# Mutating a minibinder against a Bacillaceae thioredoxin

The target is a thioredoxin family protein from Bacillaceae: MREISRHQLIQMLGSQVGVSFIYFYSPFCGTCKLATKMLGVILSDLCPTLQINKCNINGVPDVAQSLKIKSVPLLLILKHGEIVEEIYAFRSIEHLNKILEQY

The starting design is a 90-residue minibinder: DNNKKLDFDLLLILKFSEKIPLTPEDLDEDGEEIVKFLSEDFENIEVKREGPRTLRIRMRPKRAINFEPIFAELAERFGISEIDIYFLYN

The predicted pose of the binder on its target:
Amino acid sequence: MREISRHQLIQMLGSQVGVSFIYFYSPFCGTCKLATKMLGVILSDLCPTLQINKCNINGVPDVAQSLKIKSVPLLLILKHGEIVEEIYAFRSIEHLNKILEQY
Amino acid sequence: DNNKKLDFDLLLILKFSEKIPLTPEDLDEDGEEIVKFLSEDFENIEVKREGPRTLRIRMRPKRAINFEPIFAELAERFGISEIDIYFLYN
Repeated sequence: MREISRHQLIQMLGSQVGVSFIYFYSPFCGTCKLATKMLGVILSDLCPTLQINKCNINGVPDVAQSLKIKSVPLLLILKHGEIVEEIYAFRSIEHLNKILEQY
Repeated sequence: DNNKKLDFDLLLILKFSEKIPLTPEDLDEDGEEIVKFLSEDFENIEVKREGPRTLRIRMRPKRAINFEPIFAELAERFGISEIDIYFLYN
């Protein structure tokens, strides 16, 4: 997963074309360790062409407020400039893969 | 901008490292020191014991700032292994 800056995040949120995947996390968050591993397996084994961008929530509290982000880990899916998925409960690799393969 | 006030409360769950021996008194003292540390950048700080090695902190950012260096120092200074973060909006 590619780490993105606050500036890159804002540019991505402003884009009106394409599909973007943004994983919000914190390096201090215990549940984020498992979530990161799950996304790693998906990207290596199931969806190797998928590009997920990761963003440290601690550096973007203003964006968190604008998006009404409740917690991390969070996977956002943007399509044509609109949020189409807000995934807080990763549940399983199968669950995530079923959602991700639609895009 | 730095002048724009953030309008949410943060709820932190702090889990202390299992490698550090802690008594209930140690946890209370650490809680007081943590409040003093956080008071530079946060207001309305409420601390509650959530377990023998866990503190629950509710607070409000004073201004738009990057939380990363603050939470990194908090974790290192007080031997905290995990900080779970929740954003509470009206």

The site spans the target's P27 to G30, N56 to Q65, and K68 to V72. The binder's second helix lies against target F28 and N58, its fourth strand forms backbone hydrogen bonds with target F28 and K70, and its N-terminal segment meets target P61, D62 and Q65.

All structures and effects on binding here are computed predictions, not laboratory measurements. Each variant is made from, and compared with, the current lead, which is initially the starting design.

## F to Y at position 87

The ranking is essentially unchanged. In the fourth strand, binder F87 packs against target I57, A64, I69 and K70 and forms a backbone hydrogen bond with K70. Tyrosine keeps all but the I69 contact, and its hydroxyl brings no apparent benefit.

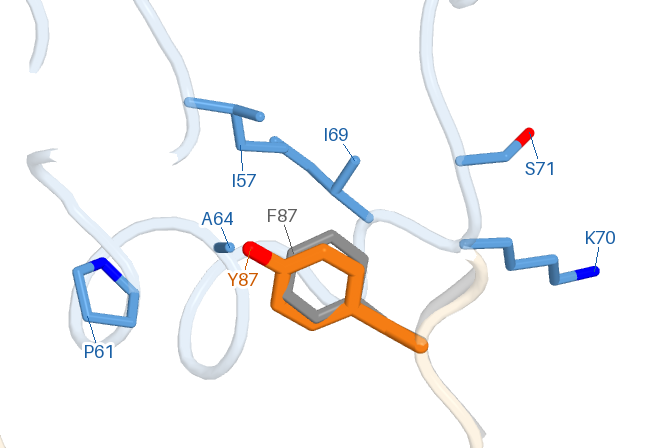
F to Y at binder position 87 near target I57, A64, I69 and K70, with the old side chain gray, the new one orange and target residues blue. These views use one predicted model apiece and draw its polar contacts as dashes; the text counts only contacts that most of the models share.

## A to S at position 72

This variant ranks level with the current lead. Both small side chains pack against target F28 from the second helix, so a hydroxyl seems tolerable beside the ring.

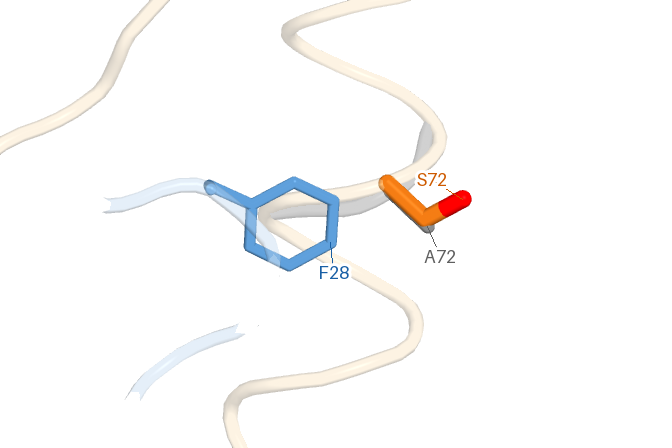
A to S at binder position 72, with target F28.

## I to L at position 85

The prediction hardly moves. This fourth-strand isoleucine only grazes target N58, K70, S71 and V72. Leucine, equal in size, does likewise and also brushes I57.

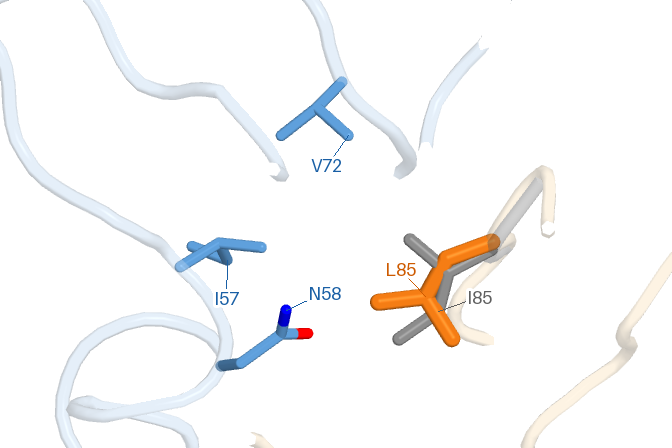
I to L at binder position 85, with target I57, N58 and V72.

## D to E at position 7

Predicted binding stays about the same. This loop residue hydrogen-bonds to target Q65 through its backbone, which a longer side chain leaves intact.

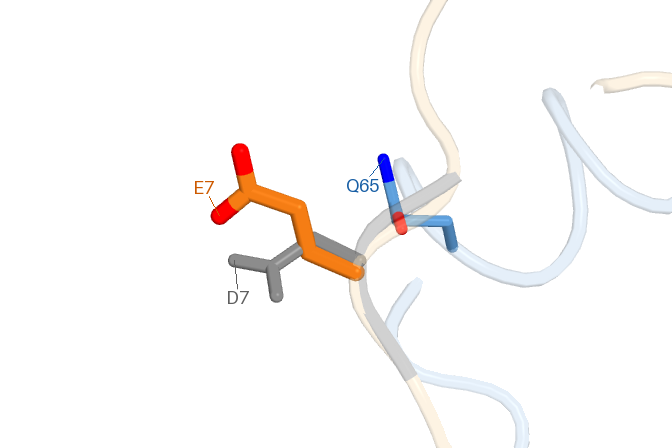
D to E at binder position 7, with target Q65.

## I to V at position 85

Valine ranks lower. It grazes the same target residues as isoleucine, so the contacts offer no explanation. Since leucine is tolerated, the smaller valine may leave space unfilled.

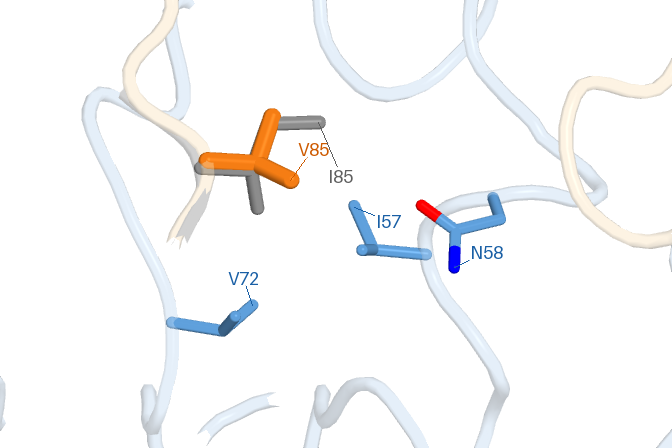
I to V at binder position 85, with target I57, N58 and V72.

## A to N at position 64

This variant comes out ahead in the prediction and becomes the current lead. The binder's loop alanine has no stable contact with the target, whereas asparagine packs against target D62 and hydrogen-bonds to it. An amide donor suits a carboxylate, which plausibly explains the gain.

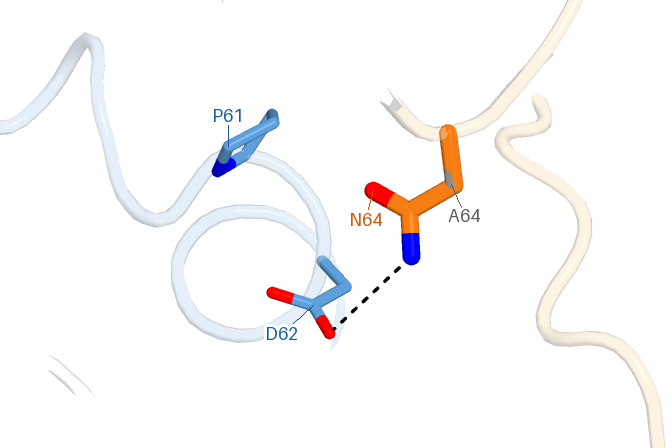
A to N at binder position 64, with target P61 and D62.

## N to S at position 66

The mutation is computed to be neutral. The loop asparagine skims target N58 and G59, while serine hydrogen-bonds to the N58 backbone. Binder E68 meanwhile loses contact with target P27, perhaps offsetting the new bond.

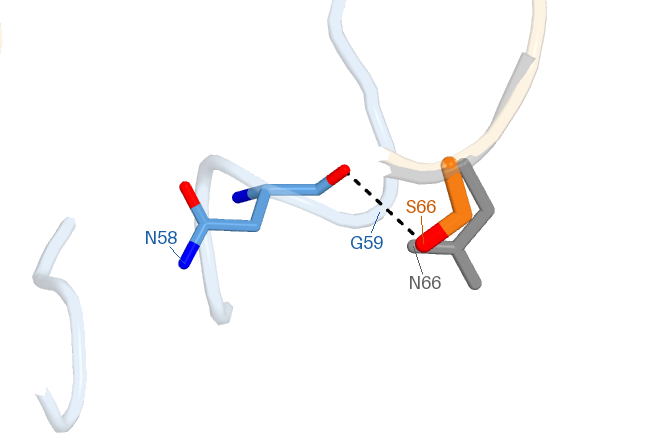
N to S at binder position 66, with target N58 and G59.

## E to Q at position 68

Glutamine ranks higher and joins N64 in the current lead. From the second helix, glutamate packs against target P27 and F28 and hydrogen-bonds to N56 and N58. Glutamine retains all but the P27 contact. The likely advantage is that a neutral amide bonds to the same partners without the cost of partly burying a charge.

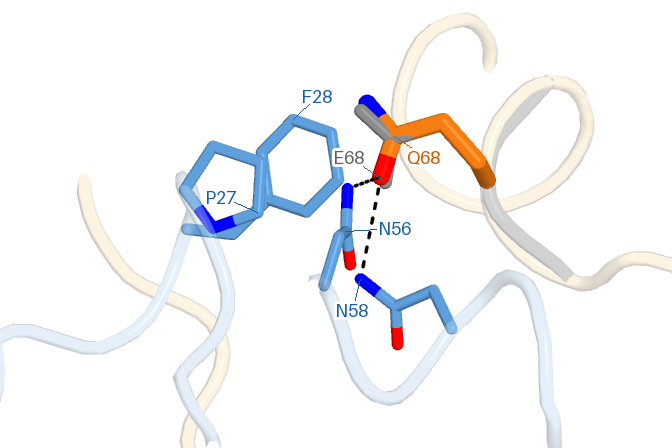
E to Q at binder position 68, with target P27, F28, N56 and N58.

## D to R at position 1

The ranking holds steady. The terminal aspartate has no lasting target contact, and arginine only brushes target D62, probably too loosely for their opposite charges to matter.

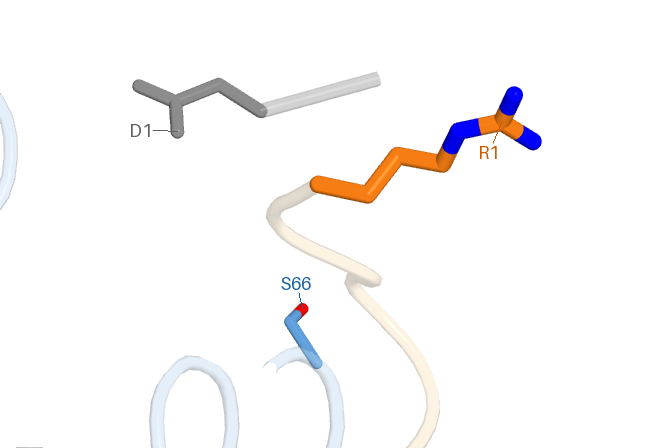
D to R at binder position 1, with target S66 and the old binder superimposed on the new pose.

## E to K at position 82

This charge reversal is predicted to diminish binding. Both residues pack against target G30 from the fourth strand, and binder Q68 even gains contact with target P27. The contacts do not explain the loss, though a positive charge may suit these surroundings less well.

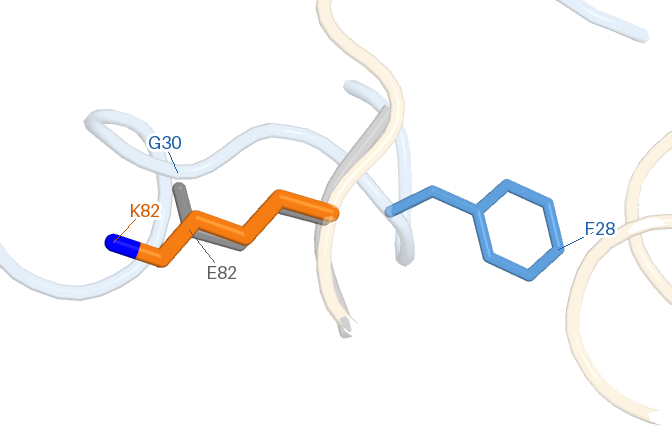
E to K at binder position 82, with target F28 and G30.

## F to K at position 8

The variant comes out far behind in the prediction. Binder F8, in the first strand, packs against target Q65, while lysine makes no stable contact. The pose shifts, and binder F87 loses its packing against target I69 and K70. The ring therefore seems to help seat the binder.

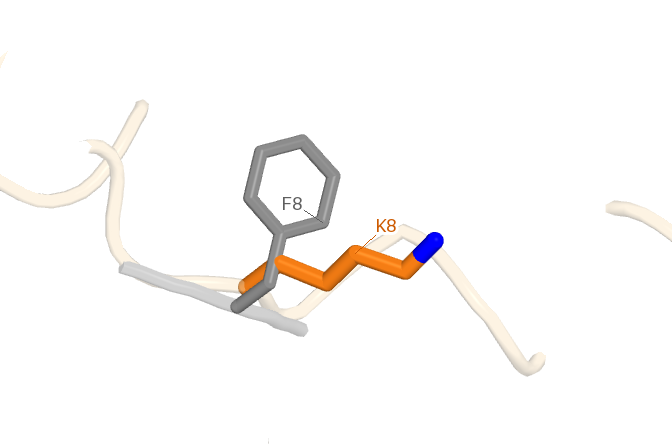
F to K at binder position 8, with the old binder superimposed on the new pose and no target residue near enough to draw.

## Q to G at position 68

Glycine is computed to be unfavorable. It gives up the hydrogen bonds to target N56 and N58 and the packing against F28, and merely grazes N58. Binder A75 now reaches target F28, apparently without compensating. Glycine may also destabilize the helix.

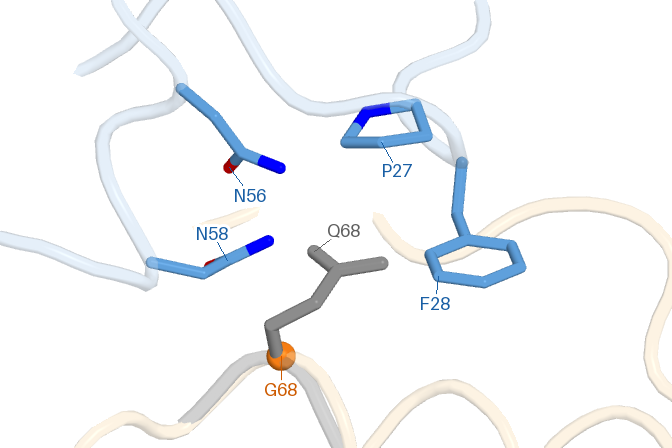
Q to G at binder position 68, with target P27, F28, N56 and N58.

## F to R at position 8

Arginine ranks lower, though less severely than lysine. It preserves packing against target Q65, and binder D7 gains a hydrogen bond to that residue. Binder F87 trades packing against target K70 for P61. Arginine's flat guanidinium group may partly imitate the ring.

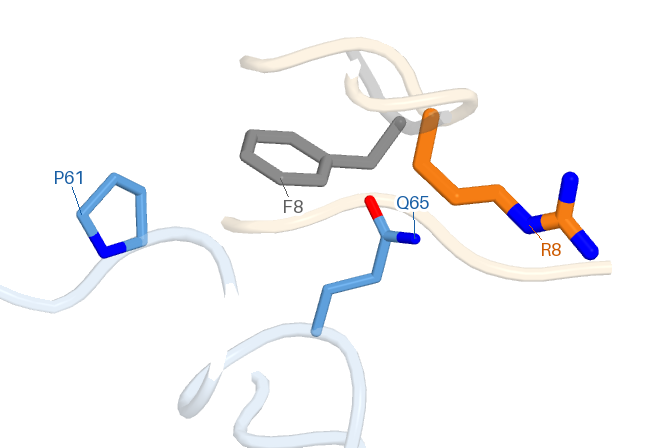
F to R at binder position 8, with target P61 and Q65.

## Y to D at position 89

The prediction shows little difference. The loop tyrosine packs against target Q65, K68 and I69 and hydrogen-bonds to the backbone of A64 and I69. Aspartate keeps none of this, and binder N64 loses its bond to target D62. Binder N90 takes over bonding to the target's I69 backbone, which may cushion the loss. Extensive contact does not always make a residue indispensable.

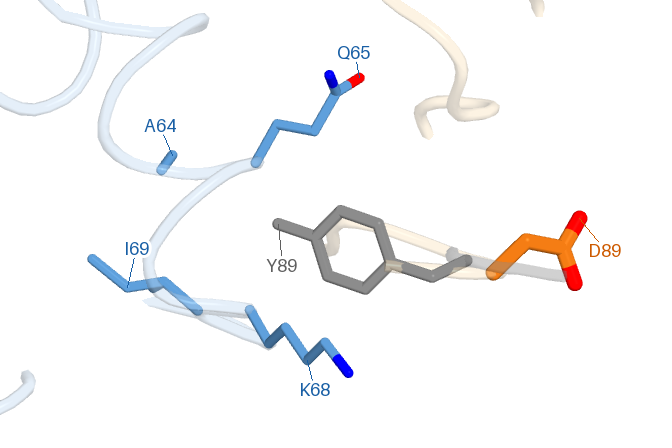
Y to D at binder position 89, with target A64, Q65, K68 and I69.

## L to H at position 6

Histidine falls behind in the prediction. Like leucine, it packs against target P61 and D62 from the N-terminal loop, and it adds a hydrogen bond to Q65. However, binder N64 loses its bond to target D62, and binder F87 loses contact with target I69. The polar ring may fit less well and disturb nearby contacts.

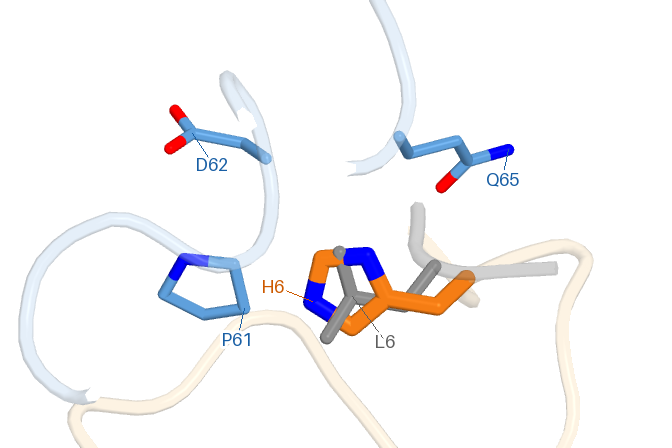
L to H at binder position 6, with target P61, D62 and Q65.

## F to W at position 87

Tryptophan is predicted to diminish binding sharply. It retains packing against target I57, A64 and K70 and the backbone bond to K70, while exchanging I69 for S71. Tyrosine loses I69 without penalty, so the likelier problem is the bulk of the double ring.

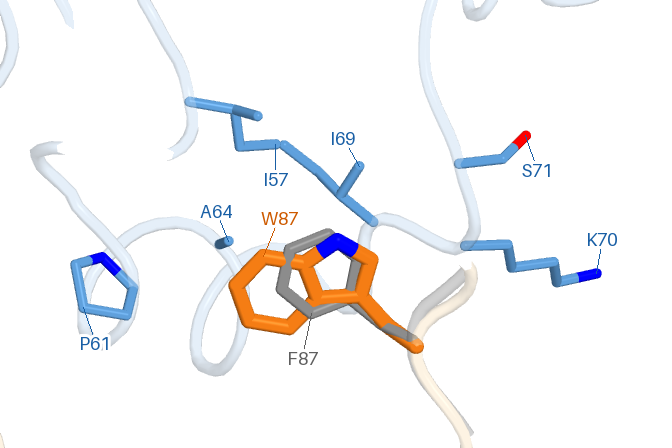
F to W at binder position 87, with target I57, A64, I69, K70 and S71.

## I to L at position 83

This variant ranks lower. Both residues pack against target F28 and form a backbone hydrogen bond with it, leaving the contacts uninformative. Isoleucine's beta-branched shape may better support the fourth strand here.

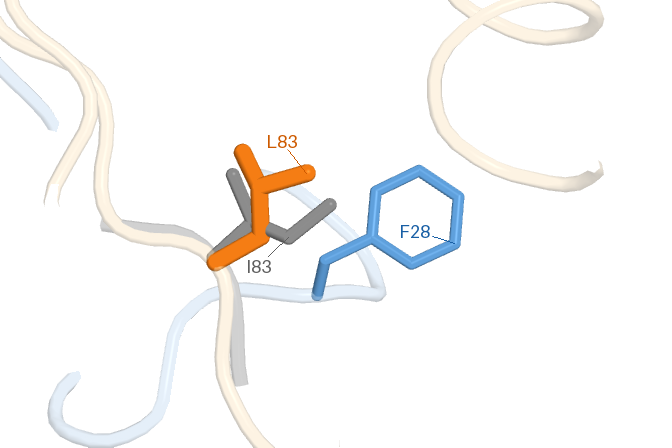
I to L at binder position 83, with target F28.

## F to S at position 71

Serine is computed to be strongly unfavorable. Binder F71 packs against target F28 and N58 from the second helix, but serine reaches only F28. Binder Q68 shifts its packing from target F28 to N56, N58 and G59, and binder N64 loses hold of target D62. The large ring probably braces this part of the interface.

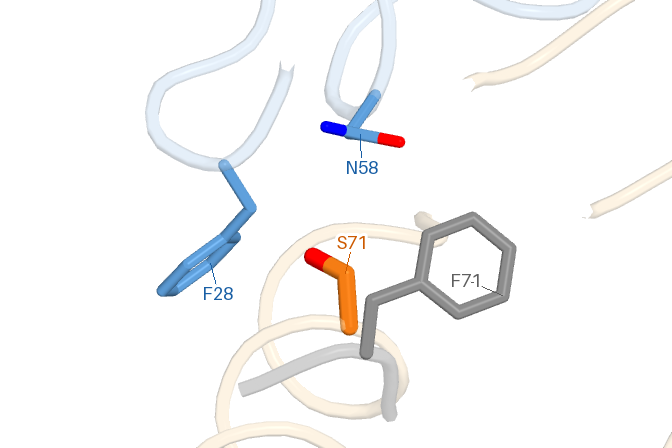
F to S at binder position 71, with target F28 and N58.

## K to I at position 4

Isoleucine is predicted to boost binding and enters the current lead. The loop lysine has no stable target contact, whereas isoleucine packs against target D62. Although lysine looks like the natural partner for an acid, a compact nonpolar side chain may settle more readily on this surface.

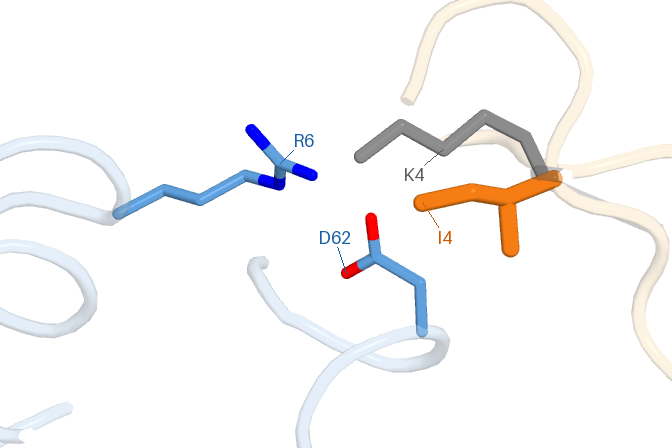
K to I at binder position 4, with target R6 and D62.

## The final design

The best design combines K to I at position 4, A to N at 64 and E to Q at 68. It ranks far higher than the starting design, and its interface is predicted with confidence.

Its sequence is: DNNIKLDFDLLLILKFSEKIPLTPEDLDEDGEEIVKFLSEDFENIEVKREGPRTLRIRMRPKRNINFQPIFAELAERFGISEIDIYFLYN

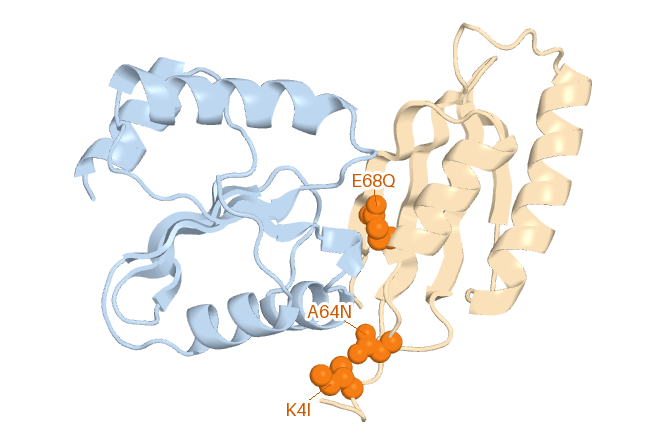
The final complex, with the target pale blue, the binder pale orange and side chains that differ from the start as orange spheres.

## What the target wants from a binder

The predictions favor phenylalanine at binder positions 8, 71 and 87, facing target Q65, the F28 and N58 pair, and the patch around I57 and K70, respectively. Tyrosine also serves at 87. Along the fourth strand, which bonds to the target's backbone, they favor glutamate at 82, isoleucine at 83, and isoleucine or leucine at 85.

Target N56 and N58 are best met by a neutral amide at binder position 68. Around target P61 and D62, the preferred binder residues are asparagine at 64 and nonpolar side chains at 4 and 6. Binder positions 1, 7, 66, 72 and 89 tolerate the substitutions tried.

The predictions argue against lysine or arginine at 8, lysine at 82, histidine at 6, leucine at 83, tryptophan at 87, and smaller side chains at 68, 71 and 85.